The starting design is a 91-residue helical minibinder that rests its first, second and fourth helices against a bacterial HMA domain-containing protein. All structures and binding outcomes here come from computational prediction, not measurement.

Target: MPRPPAFGGMRLQPGSRSKRPSPRSATRLRNRYMEKKIVKIPAIGGHYSLIEMRDELSLLEGVKDVKVDITTKQARFIWETPATWEKIKERISAIGYPPQE

Starting design: NLLKKLEKLREEERRAPKMKKAYQEVYKQSDNGPDFIASMISEMAAAIKRSKLSGKEKAELFKLIEEAKKEKDPNKIFEIIEKIRIAIRLA

Computed backbone of the complex, before any changes:
């Protein structure tokens, strides 16, 4: 008497969901627990800015990714606990990359 | 205090090999090595300007910028960049 699948077995297996490319599944699950912020950082000049911010933030537990768009001067930060946006902002500001807002 | 500055200097010197490897990796992947080098030097000059260093200290670092512009060996340029980065971080 257990609850049948909502769609009556048109999904004989959960196969249609499990057919998504395997290498990406673990990444998507981690992303559900990660926080993301995109901010403008006018001091971004190119590859050096990215390398410097990545190195600084490598000292901060929980930071998972840093990307920059040199044209728009936007940076994207992805992190989880114990990192916080306030800690990330403090550290990149201290090395010369204060975000707007 | 002086002891904390010495400890920070040693920390930044320990990080320098990692930073230089990162510069080398991006250099290898670039389509135009001279353009990448010029861009890095330009970014370092901007970083000196934004820093809290005195005008005299900034002038000393701009001498290193000029030496980097004359240098042809990318690895020597990256060493100069690291000297400048460390000086800025110690300010």
């Amino acid at each position: 008497m257990p609850r049948p699948p909502a769609f009556g077995g048109m999904r004989l297996q959960p196969g249609s969901r499990s057919k998504r490319p395997s290498p990406r599944s673990a990444t998507r699950l981690r992303n559900r627990y990660m926080e993301k912020k995109i901010v403008k950082i006018p001091a971004i000049g190119g590859h050096y800015s990215l390398i410097e911010m990545r190195d600084e933030l490598s000292l901060l537990e929980g930071v998972k990714d840093v990307k920059v768009d040199i044209t728009t001067k936007q940076a994207r930060f992805i992190w989880e606990t114990p990192a916080t946006w306030e800690k990330i902002k403090e550290r990149i500001s201290a090395i010369g990359y204060p975000p707007q807002e | 205090n002086l002891l904390k500055k010495l400890e920070k200097l040693r920390e930044e010197e320990r990080r320098a090999p990692k930073m230089k490897k990162a510069y080398q990796e991006v250099y290898k992947q670039s389509d135009n090595g001279p353009d990448f080098i010029a861009s890095m030097i330009s970014e370092m000059a901007a970083a000196i300007k934004r820093s809290k260093l005195s005008g005299k200290e900034k002038a000393e670092l701009f001498k290193l910028i000029e030496e980097a512009k004359k240098e042809k060996d990318p690895n020597k340029i990256f060493e100069i960049i690291e000297k400048i980065r460390i000086a800025i971080r110690l300010a």

The binder's Tyr23, Met40, Met44 and Ile81 gather around target Tyr48, while its Met19, Tyr23 and Val26 cover target Ile51. Binder Glu43 hydrogen-bonds to the target backbone from Gly46 to Ser49, where a helix begins. The binder's Arg15, Lys18 and Arg89 form salt bridges with an acidic patch made of target Glu52, Asp55 and Glu56. Each variant is compared with its parent, the best design so far.

What does R89Y do in the binder's fourth helix? It is predicted to impair binding greatly. Arginine pairs with target Glu52 and Glu56 and leans on Ile95, whereas the variant cannot be placed reliably on the target. Losing a positive charge beside two carboxylates is a likely cause.

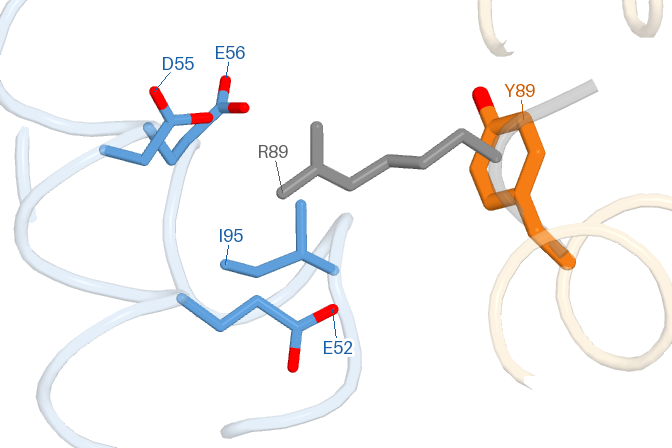
R89Y is shown with the old side chain gray, the new one orange, and target Glu52, Asp55, Glu56 and Ile95 blue. Here and below, any dashes link polar atoms that lie close in one sampled model; some don't hold up in repeat predictions, and the text doesn't count them.

How does R15V/E43L fare, in the first and second helices? The calculation strongly disfavors it and finds no dependable pose. Valine cannot reproduce Arg15's salt bridges to target Asp55 and Glu56, nor can leucine accept Glu43's hydrogen bonds. Either loss could be responsible.

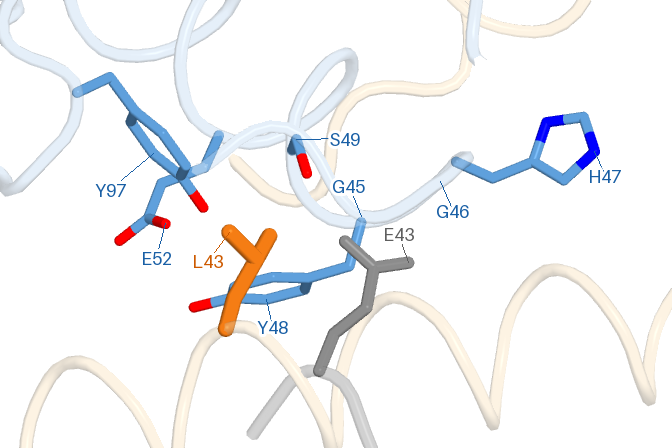
E43L is overlaid on the parent's pose beside target Gly45 through Ser49.

What about F36Y/R89F, in the second and fourth helices? This pair is also strongly disfavored, and its placement is uncertain. In the parent, Phe36 lies against target His47. The added hydroxyl cannot be judged separately, but removing Arg89's charge again is a plausible explanation.

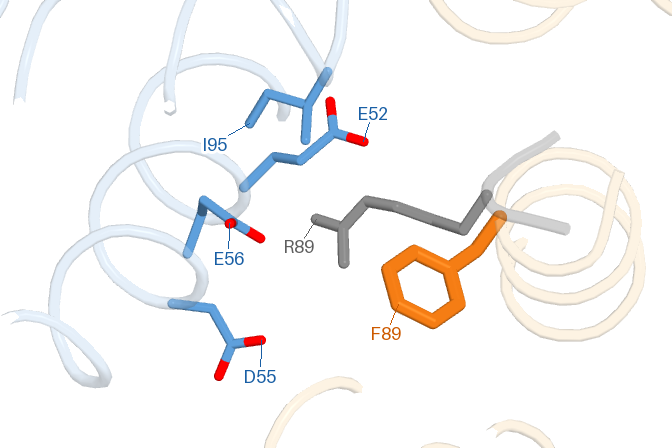
R89F appears with target Glu52, Asp55, Glu56 and Ile95.

What follows from V26F in the first helix? It is predicted to improve binding, and the variant becomes the parent. Phenylalanine touches target His47 and Ile51 as valine does, probably covering them more fully with its ring. Elsewhere, binder Met19 and Arg89 gain packing against target Glu52, and binder Arg85 against target Tyr48.

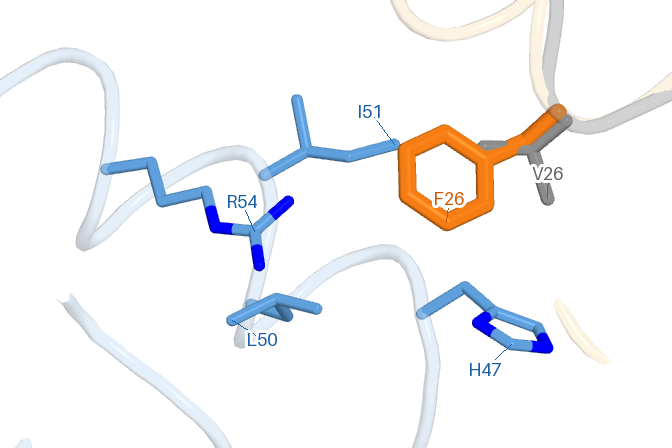
V26F appears with target His47, Leu50, Ile51 and Arg54.

How does the charge-preserving pair K18R/D35E compare? The calculation favors it, and both mutations are carried forward. Arg18 keeps the salt bridge to target Asp55 but drops lysine's hydrogen bond to Ser58. Position 35, in the second helix, makes no lasting contact either way, and binder Arg89 loses its packing against target Glu52. These contacts do not explain the gain, and neither mutation can be credited alone.

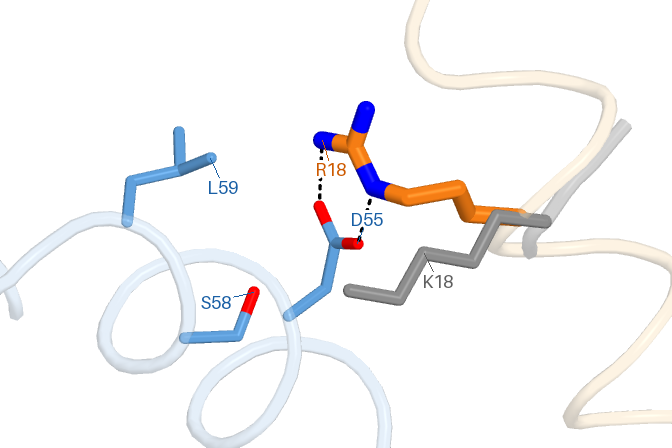
K18R is drawn beside target Asp55, Ser58 and Leu59.

What happens with A22I in the first helix? It is predicted to impair binding. Both side chains touch target Ile51, but binder Met19, Phe26 and Ile81 lose contact with target Ile51, Leu50 and Tyr48, respectively. The bulkier, branched residue may hold its neighbors away from the target, and alanine stays.

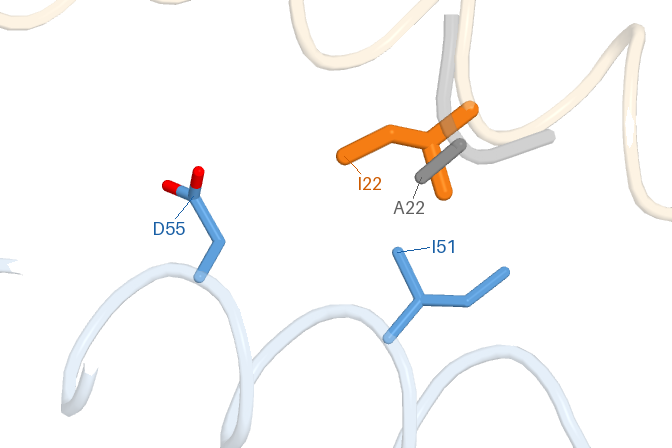
A22I is drawn beside target Ile51 and Asp55.

What is the effect of F36L/E43K, both in the second helix? The variant is heavily disfavored, and its pose shifts. Position 36 moves from target His47 to Tyr48. Lys43 gives up glutamate's backbone hydrogen bonds, instead pairing with target Glu52 and touching Ala43, Gly96 and Tyr97. A carboxylate suits the exposed amide groups at the start of a helix, so reversing the charge probably hurts, although F36L may contribute.

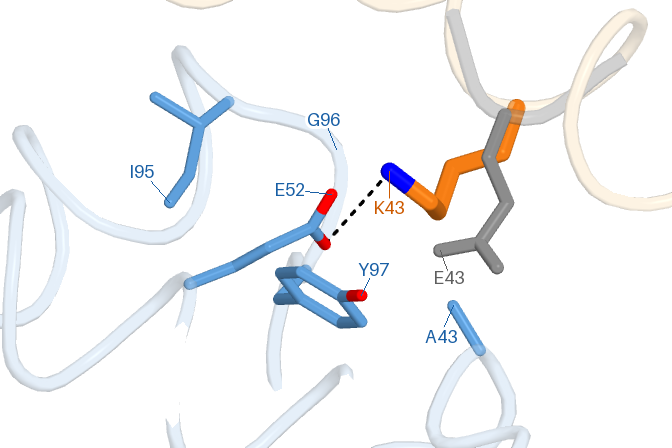
E43K is shown near target Ala43, Glu52, Gly96 and Tyr97, with the parent overlaid on the new pose.

What does F62Y do in the third helix? Predicted binding is about the same, and the parent is retained. Neither ring makes sustained contact with the target, so the hydroxyl has no evident partner there.

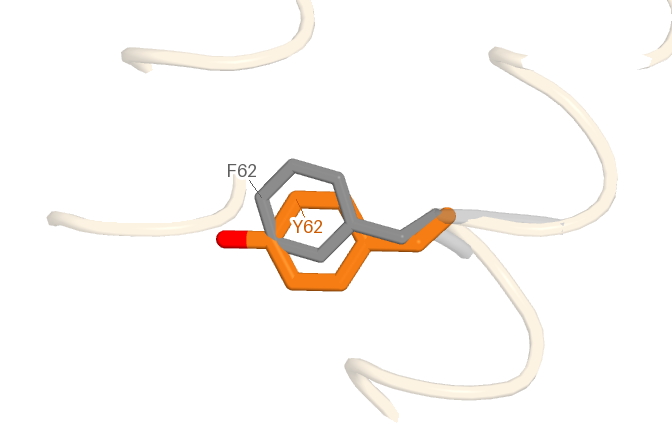
F62Y is shown with no target residue close enough to draw.

How does E13K fare in the first helix? The calculation is essentially indifferent, and the mutation is not kept. Neither residue engages the target steadily. Binder Glu43 gains a hydrogen bond to target Ser49 without apparent benefit.

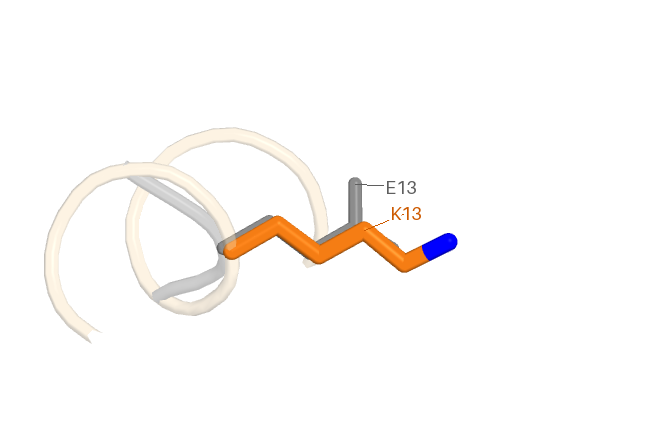
E13K has no target residue within drawing range.

What comes of M19R/F26V, both in the first helix? It is predicted to impair binding severely. Met19 lies across target Ile51, Glu52 and Asp55, while arginine keeps only Asp55, adding a salt bridge to it. Val26 retains target Ile51 but loses His47 and Leu50, and binder Arg85 leaves target Tyr48. New polar contacts apparently cannot repay the lost packing, though the two mutations' shares are unresolved.

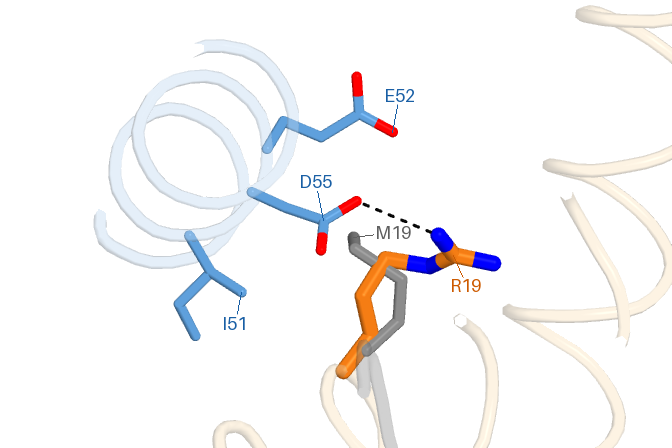
M19R appears with target Ile51, Glu52 and Asp55.

And Q29L, farther along that helix? It leaves predicted binding roughly unchanged, so the parent stands. Like glutamine, leucine finds no stable contact with the target.

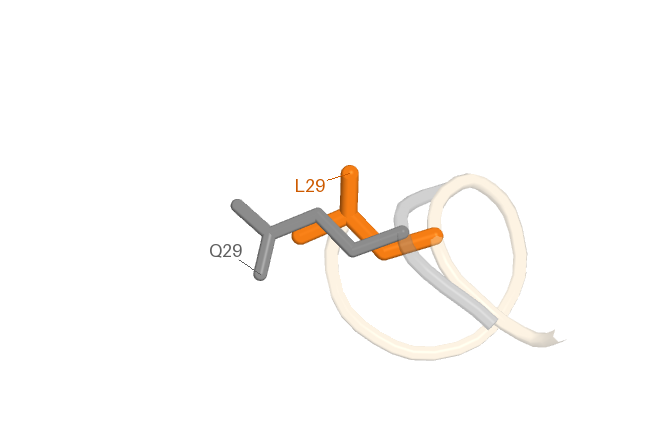
Q29L is shown without target residues, none being near enough.

What does R85V do in the fourth helix? The calculation strongly disfavors it. Arginine lies against both target Tyr48 and Glu52, but the shorter valine reaches only Tyr48. Binder Arg15 switches from target Glu56 to Glu52, while binder Ala22 and Phe26 lose target Ile51 and His47, respectively. Arginine's length, and perhaps its charge, seems to help seat the wider interface.

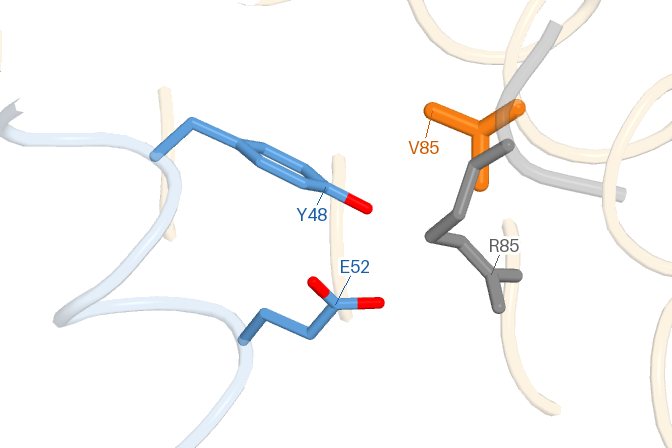
R85V is drawn beside target Tyr48 and Glu52.

How does R89Y fare on the current parent? Again it is predicted to impair binding greatly. Arginine's salt bridge to target Glu52 and contact with Ile95 disappear, and tyrosine makes no steady replacement. Every variant with an aromatic residue here is disfavored, suggesting a need for a flexible, positive side chain.

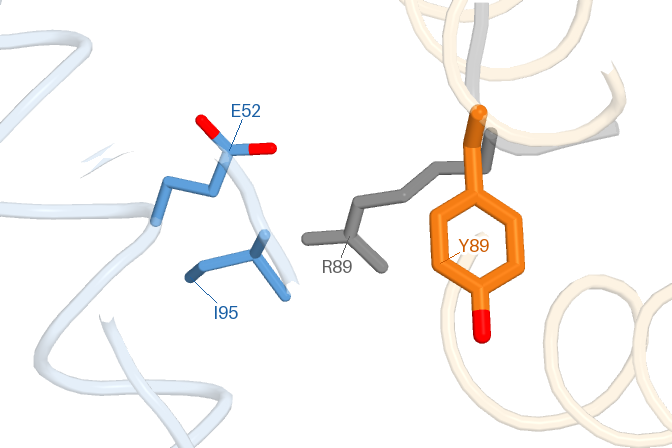
R89Y is drawn beside target Glu52 and Ile95.

What follows from I81Q, also in the fourth helix? It is disfavored by a wide margin. Glutamine still touches target Tyr48, but binder Met40 no longer does. A polar amide probably unsettles the hydrophobic cluster around that ring.

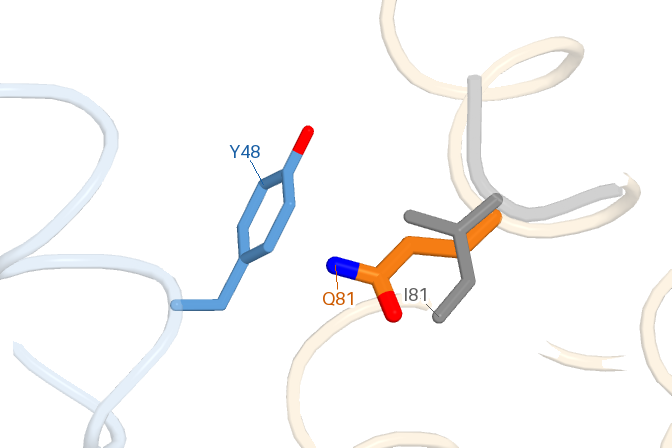
I81Q appears with target Tyr48.

What about R50M in the second helix? The mutation is predicted to impair binding sharply. Arginine only grazes target Ala43, and methionine has no lasting contact, so the local change hardly explains the result. Farther off, binder Ala22 and Tyr23 lose target Ile51 and Tyr48, respectively, and binder Arg15 trades target Glu56 for Glu52. The effect may therefore be indirect.

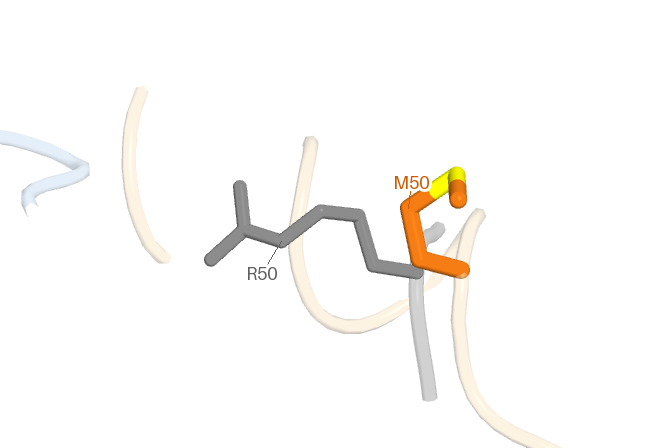
R50M is shown with the parent overlaid on the new pose and no target residue near enough to draw.

How does E7K/K20I compare, in the first helix? Predicted binding is much the same, and neither mutation is kept. Both positions lack steady target contacts before and after.

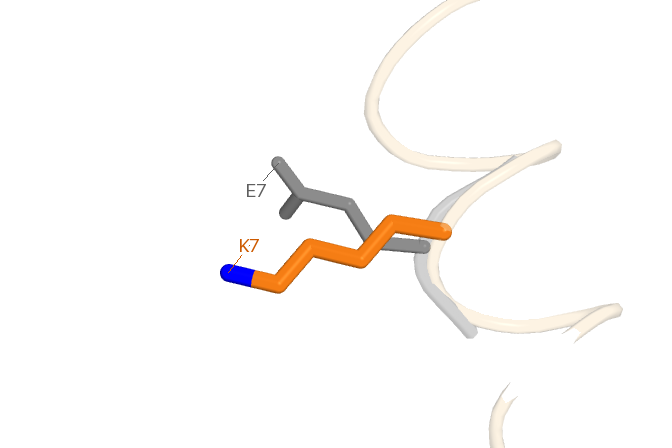
E7K is shown with the parent superimposed on the new pose and no target residue in drawing range.

The best design overall carries K18R/V26F/D35E. It is favored over the start, and its interface is predicted with confidence.

Final design: NLLKKLEKLREEERRAPRMKKAYQEFYKQSDNGPEFIASMISEMAAAIKRSKLSGKEKAELFKLIEEAKKEKDPNKIFEIIEKIRIAIRLA

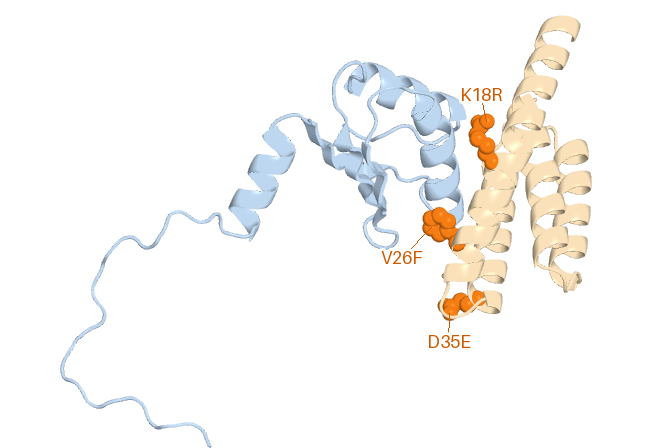
The final complex shows the target in pale blue and the binder in pale orange, with the K18R/V26F/D35E side chains as orange spheres.

Against this target, the predictions favor a hydrophobic center with charged residues around it. Binder Tyr23, Met40, Met44, Ile81 and the long Arg85 surround target Tyr48. Binder Met19, a small Ala22 and an aromatic Phe26 cover target Ile51, with Phe26 and Phe36 also meeting target His47. Binder Glu43 supplies a carboxylate to the start of the target helix, and arginines at binder positions 15, 18 and 89 complement the acidic patch.

The calculations argue against extra bulk at binder position 22, a polar amide at 81, a short side chain at 85 and an aromatic ring at 89. They also favor keeping Arg50, despite its minimal contact, and keeping Arg15, Met19, Phe36 and Glu43, although those four are tested only in paired mutations. The substitutions tried at positions 7, 13, 20, 29 and 62, outside the contact surface, make little predicted difference.